# Substitutions in a minibinder against UPF0125 protein RICGR_0110

The target was the UPF0125 protein RICGR_0110 from Gammaproteobacteria.

Target sequence: MPFFQVDVVFADRSGEKIISILVPPNTCILAAIKLSGILLHFPQIHFKKNKVGIFGKLCTLDTPINAGDRIEIYQPLLIDPKKIRVNRAQKQKTSPYR

Starting minibinder sequence: PPTLREFLLEMARLLREGELSARRFRRLLRRFVRRNPTPEIRRLARRLERHSPVIAIQIMQGEVARQ

Backbone model:
Amino acid sequence: MPFFQVDVVFADRSGEKIISILVPPNTCILAAIKLSGILLHFPQIHFKKNKVGIFGKLCTLDTPINAGDRIEIYQPLLIDPKKIRVNRAQKQKTSPYR
Amino acid sequence: PPTLREFLLEMARLLREGELSARRFRRLLRRFVRRNPTPEIRRLARRLERHSPVIAIQIMQGEVARQ
């Protein structure tokens, strides 16, 4: 069985990092993340806090991956619109688009 | 036209509500670019189109924080 390509991606305040790797058949998300080396680049990643997924769908770490998958590591609490709106409203009252 | 911050907040709202497919995100992003056709926005849009809406929103949050 041939190796196949997947990507692993994480984004923080400095931007996103995408690492492409070749993995053997039956590789799971956790194994791909470890093989990519992305945890060395971002030691703040911890799977109690950071959920994972494939193209926007949450997955468990033992989820098998397929050729062309992009494995995503999500920041905790990132998609909380109340948090985003409160911070901006409190900090900036004036807008040129009133 | 809407700012990047306003676009981000709307995308985050749609994502939270389960209303933001990858197809819908790309369509709304292209409309945003048409209304804000600076080189910076075009470059950002090309980065965002490569990712799922979740990662794209994370990238936009970083961009807004740097402004």
């Amino acid at each position: 069985m041939p190796f196949f390509q997947v990507d692993v991606v994480f984004a923080d305040r400095s931007g996103e990092k995408i690492i492409s790797i070749l993995v053997p058949p039956n590789t799971c998300i956790l194994a791909a993340i470890k093989l990519s080396g992305i945890l060395l680049h971002f030691p703040q990643i911890h799977f109690k806090k950071n959920k994972v997924g494939i193209f926007g769908k949450l997955c468990t770490l033992d989820t098998p991956i397929n050729a062309g998958d992009r494995i995503e590591i999500y920041q905790p609490l990132l998609i909380d619109p109340k948090k985003i709106r409160v911070n901006r409203a409190q900090k900036q009252k004036t807008s040129p688009y009133r | 036209p809407p700012t990047l911050r306003e676009f981000l907040l709307e995308m985050a709202r749609l994502l939270r509500e389960g209303e933001l497919s990858a197809r819908r995100f790309r369509r709304l992003l292209r409309r945003f670019v048409r209304r804000n056709p600076t080189p910076e926005i075009r470059r950002l849009a090309r980065r965002l189109e490569r990712h799922s809406p979740v990662i794209a929103i994370q990238i936009m949050q970083g961009e807004v924080a740097r402004q």

No binding measurements were used here; every structure and outcome was a computed prediction.

1. The first candidate, R5F+I59V, was predicted to diminish binding relative to the starting design, which remained the incumbent, or best design so far. Binder R5, in helix 1, had made no consistent contact, while I59, in helix 4, had rested against target E16. The candidate could not be placed reliably on the target. The shorter valine may have reached E16 less well, but its effect could not be separated from that of R5F.

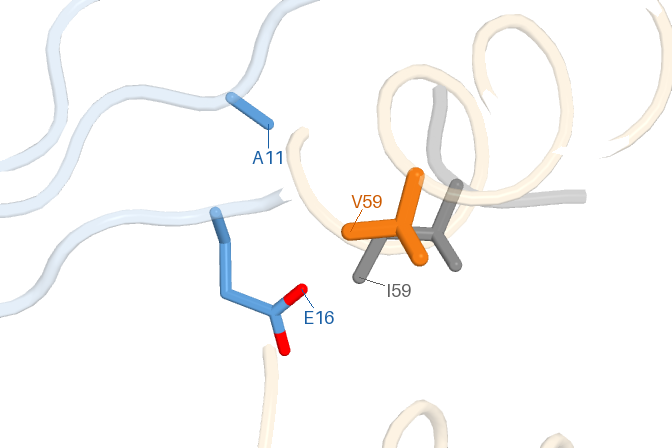
I59V near target A11 and E16, with the old side chain in gray, the new one in orange and target residues in blue. Throughout, dashed lines are the polar contacts of just the one model drawn; the text follows the consensus of the predictions, so the two can differ.

2. With Q58N, the modelled interface deteriorated sharply. Binder Q58, in helix 4, had lain against target Q75 and hydrogen-bonded to its backbone. Asparagine kept the amide but shortened the side chain by one methylene, and no dependable binding geometry emerged. In this incumbent's arrangement, the shorter reach may have been insufficient.

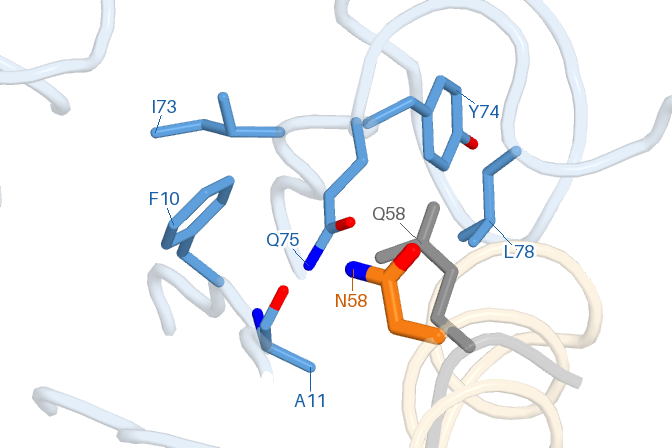
Q58N, superimposed on the earlier design's pose, near target Y74, Q75 and L78.

3. R5L was predicted to diminish binding. Where the arginine in helix 1 had lacked a steady partner, leucine only grazed target I79, and the binder shifted on the target. These contacts did not explain the loss.

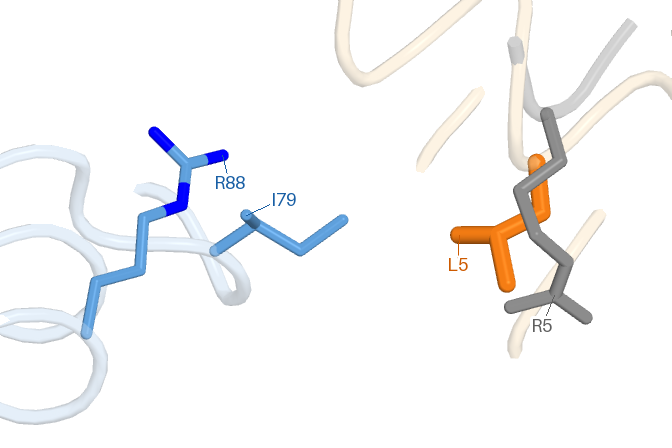
R5L shown with target I79 and R88.

4. H51R+Q61V caused a large deterioration in the modelled interface. Binder H51, in the loop before helix 4, had touched target I18 and hydrogen-bonded to target R70. Binder Q61, in helix 4, had lain against target L78 and bonded to its backbone. The candidate's placement was uncertain. Arginine might have been repelled by R70, and valine had no side-chain group for hydrogen bonding, so either substitution could have been responsible.

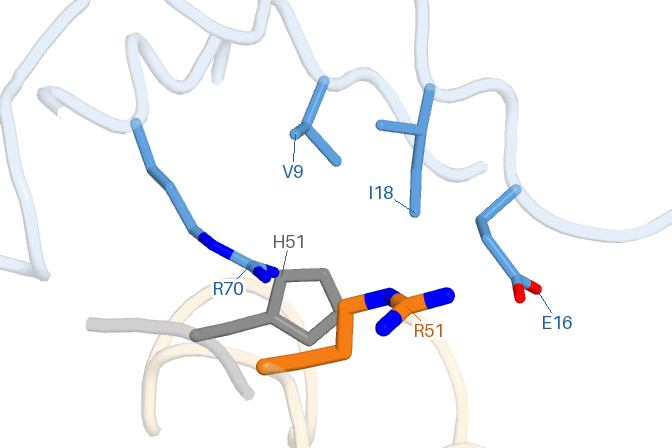
H51R among target V9, E16, I18 and R70.

5. For G62K, the prediction was diminished binding. The glycine, in helix 4, had only brushed target R13, and with lysine the binder found no well-defined position. A positive charge introduced beside that arginine was a plausible cause.

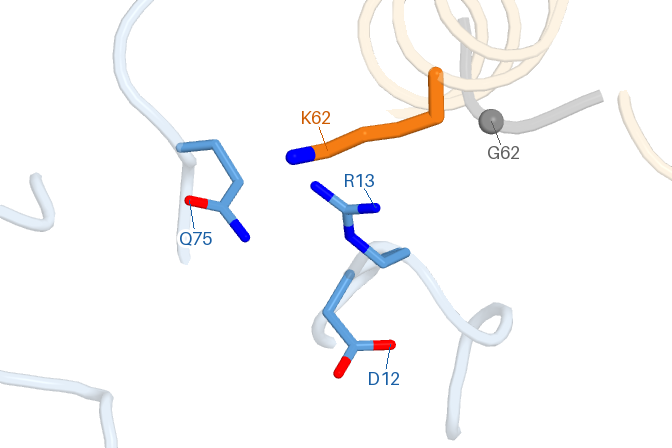
G62K beside target D12, R13 and Q75.

6. G62F was predicted to boost binding, and this candidate became the incumbent. In place of glycine's glancing contact, phenylalanine settled against target D12, R13 and Q75. The binder shifted, and its H51 gained a hydrogen bond to target E16. Although the ring's partners were polar, their side-chain carbons and backbone probably offered a surface that a flat, uncharged group could cover.

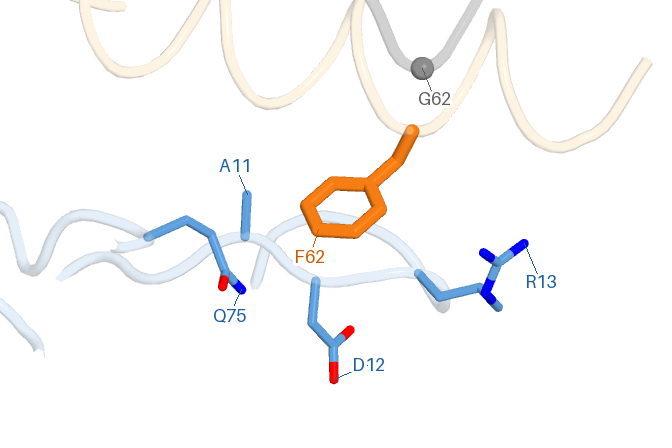
G62F with target A11, D12, R13 and Q75.

7. After F62R, the modelled interface deteriorated severely. The substitution removed the ring that had lain against target D12, R13 and Q75, and left no trustworthy binding arrangement. As with lysine earlier, the nearby negative charge of D12 did not make a basic residue favorable. Lost packing and repulsion from R13 may both have contributed.

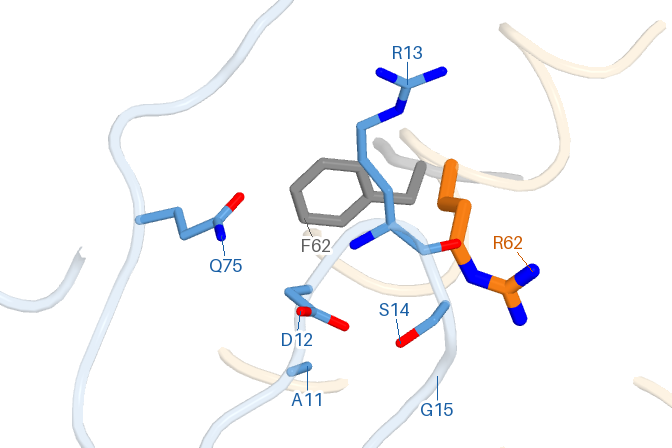
F62R beside target A11 to G15 and Q75.

8. Q58Y+F62N was predicted to diminish binding greatly. In the incumbent, binder Q58 had contacted target Y74 and Q75 and bonded to the Q75 backbone, while binder F62 lay one helical turn away. The new contacts could not be established. Tyrosine may have crowded the first site, and asparagine may have covered too little of the second, but the pair did not distinguish these explanations.

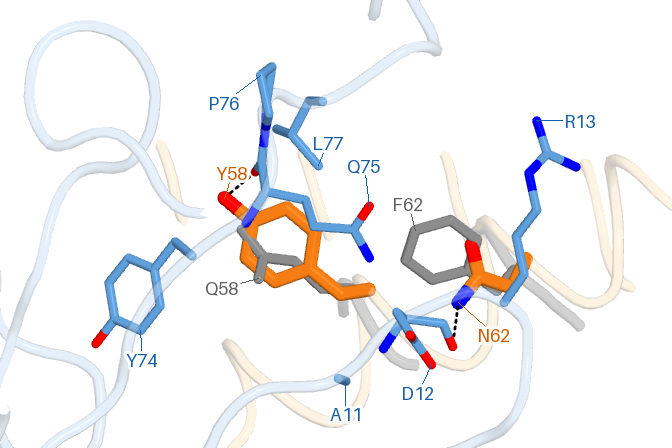
Q58Y+F62N near target D12, R13, Y74 and Q75.

9. With E10D+I59R, a steep deterioration appeared in the modelled interface. Binder E10, in helix 1, had leaned on target Y97, and binder I59 on target E16. Arginine might have been expected to pair with E16, but the candidate had no reliable placement in which to judge this. The loss could have come from shortening residue 10, from replacing a compact hydrophobic residue at 59, or from both.

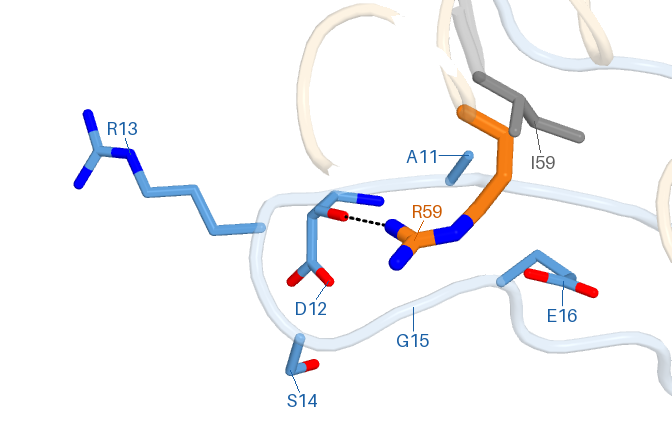
I59R alongside the target segment from A11 to E16.

10. Q58N, now made in the design carrying F62, improved the modelled interface and was carried forward. Asparagine gave up glutamine's contact with target Y74 but still touched target Q75 and bonded to its backbone. Binder Q61 gained a hydrogen bond to the backbone of target P76 and a contact with target L77, and binder H51 settled against target E16. The same substitution had been very unfavorable in candidate 2, which differed only in having glycine at 62. Phenylalanine may have seated helix 4 so that the shorter amide now fitted.

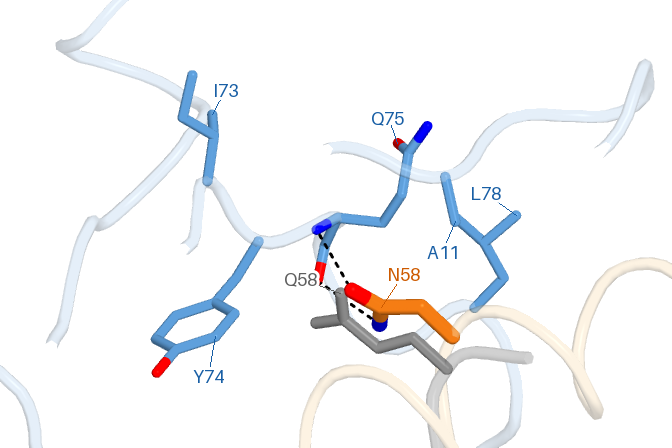
Q58N with target I73, Y74, Q75 and L78.

11. E17D+F62M was predicted to diminish binding markedly. Binder E17, in helix 1, had no persistent partner, whereas binder F62 had covered target D12, R13 and Q75. No convincing arrangement of the complex was obtained. Flexible methionine may have been a poor replacement for a rigid ring, although aspartate, a weak helix former, could also have done harm.

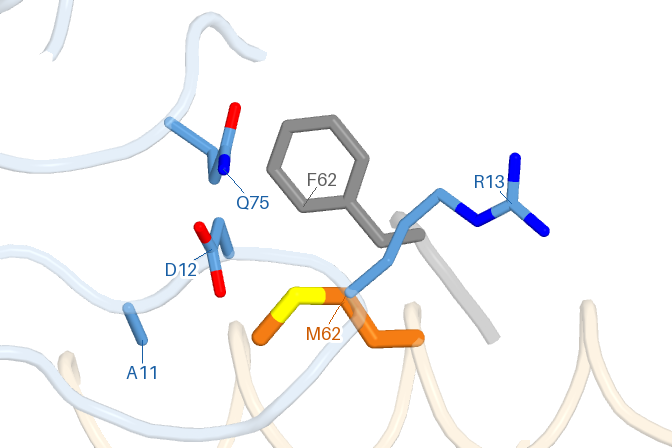
F62M near target A11, D12, R13 and Q75.

12. L8M+V54W brought a predicted boost in binding, and both substitutions entered the incumbent. In helix 4, V54 had contacted target G56 and Y74; tryptophan spread across target L58, Y74 and L77 and hydrogen-bonded to the backbone of target Q75. In helix 1, L8 had rested on target I79, whereas methionine only skimmed target L78. As the binder shifted, its L9 moved from target I79 to D80, its L15 met target L77, and its R16 bonded to the backbone of target L78. Binder S52 and Q61 lost their contacts with target F55 and L77, respectively. The broad indole ring offered a plausible explanation for the gain, but neither substitution was tested alone.

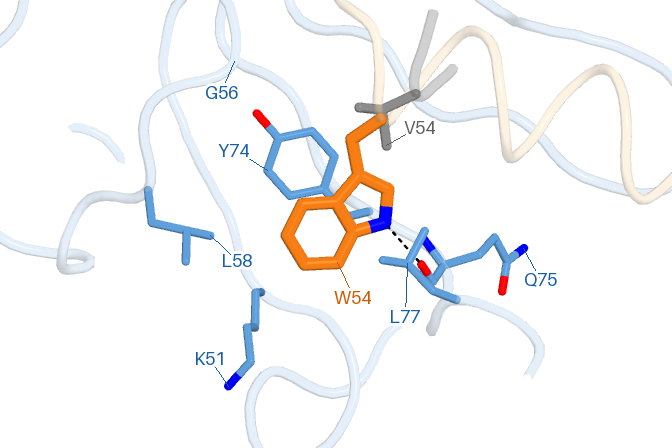
V54W among target G56, L58, Y74, Q75 and L77.

13. R24L left predicted binding essentially unchanged, and the incumbent was kept. Binder R24, in helix 2, had hydrogen-bonded to the backbone of target Y97, while leucine made no lasting contact. This bond, near the end of the target chain, apparently contributed little.

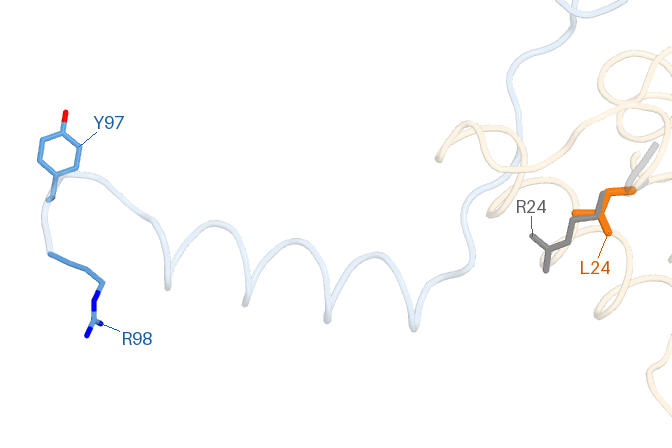
R24L shown with target Y97 and R98.

14. With H51F+W54P, the modelled interface held about level, so the incumbent stayed. Phenylalanine lost histidine's hydrogen bond to target E16 but kept contact with target E16 and I18 and added target V9. Proline, at the start of helix 4 where its ring was more easily accommodated, touched target G56 and Y74 without tryptophan's wider reach or hydrogen bond. Binder R47 and I57 also lost their packing against target E16 and L77, respectively. Better hydrophobic contact at 51 might have offset losses at 54, or neither change may have mattered much.

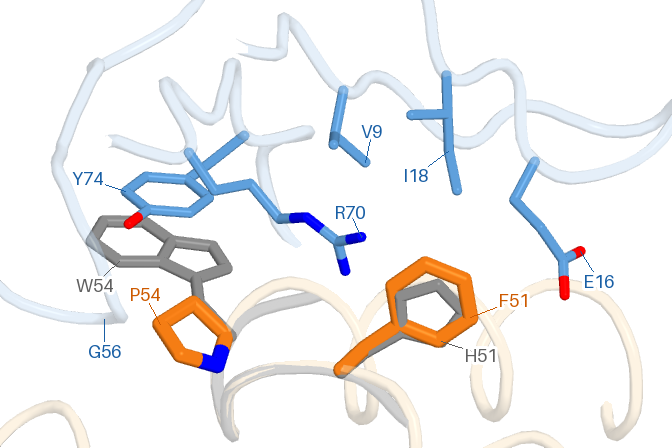
H51F+W54P, with the old binder superimposed on the new pose, near target V9, E16, I18, G56 and Y74.

15. F7D made no appreciable difference to predicted binding and was not adopted. The phenylalanine, in helix 1, had made only marginal contact with target Y97, and aspartate had no regular partner. Binder S52 regained its contact with target F55. Position 7 appeared peripheral to the interface.

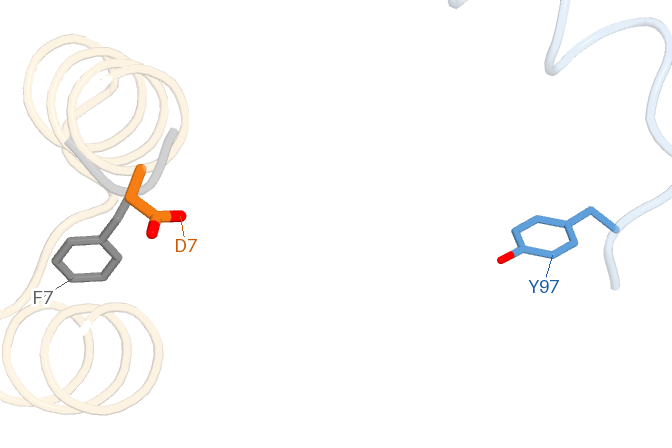
F7D shown with target Y97.

16. P2W+A12F made the modelled interface deteriorate greatly. Binder P2, in the N-terminal loop, had lightly touched target Y97, and tryptophan there found no steady contact. In helix 1, phenylalanine met target L77 just as alanine had. Binder S52 recovered target F55, but binder L9 lost target D80, binder L15 lost target L77, and binder R16 lost its bond to the backbone of target L78. These losses clustered around position 12, suggesting that the ring wedged helix 1 away from the target, although an effect of P2W could not be excluded.

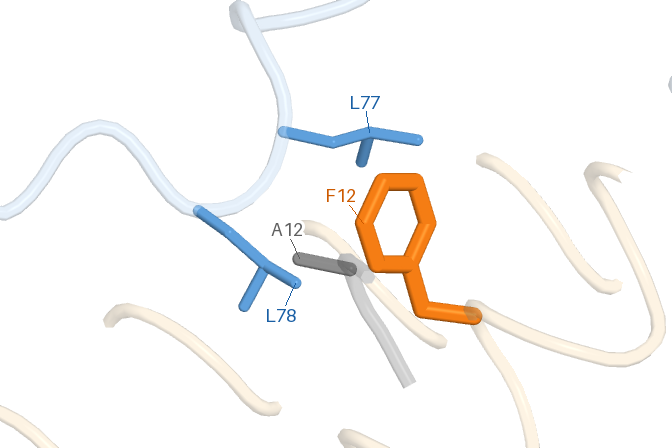
A12F beside target L77 and L78.

The best design overall was candidate 12, which carried L8M+V54W+Q58N+G62F. Its complex was modelled with confidence, and it was predicted to bind far better than the starting design.

Final sequence: PPTLREFMLEMARLLREGELSARRFRRLLRRFVRRNPTPEIRRLARRLERHSPWIAINIMQFEVARQ

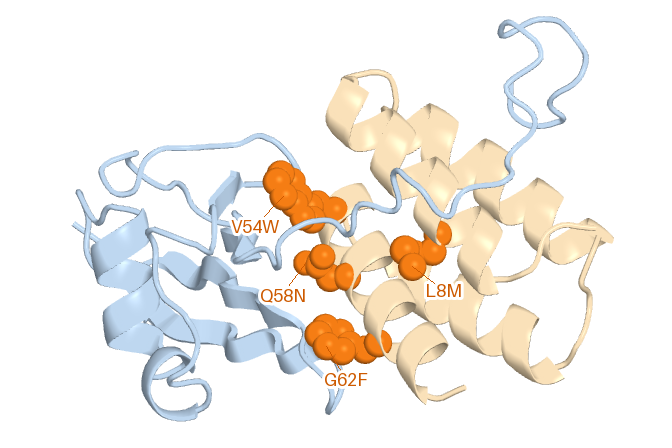
The final complex, with the target in pale blue, the binder in pale orange and the side chains changed from the start as orange spheres.

The predictions favored an interface built around binder helix 4. The clearest preference was for phenylalanine at 62, against target D12, R13 and Q75. Position 58 suited an amide bonding to the Q75 backbone, with asparagine preferred only once F62 was present. Tryptophan at 54 covered target L58, Y74 and L77, although proline was tolerated alongside H51F. The best design retained hydrophobic I55 against target V9, E72 and Y74, and I59 against target E16, while its Q61 and R66 bonded to the backbones of target L78 and R13. Nearby, binder R47 formed a salt bridge with target E16, binder S52 bonded to target E72, and a ring at binder position 51 lay over target E16 and I18. Helix 1 met the target loop from L77 to D80 through hydrophobic L9 and L15, small A12 and hydrogen-bonding R16.

The predictions disfavored a positive charge at binder position 62 and, in the starting design, leucine at 5. With less certainty, because the substitutions came in pairs, they also argued against arginine at 51 or 59, valine at 59 or 61, tyrosine at 58, asparagine or methionine at 62, and a bulky side chain at 12.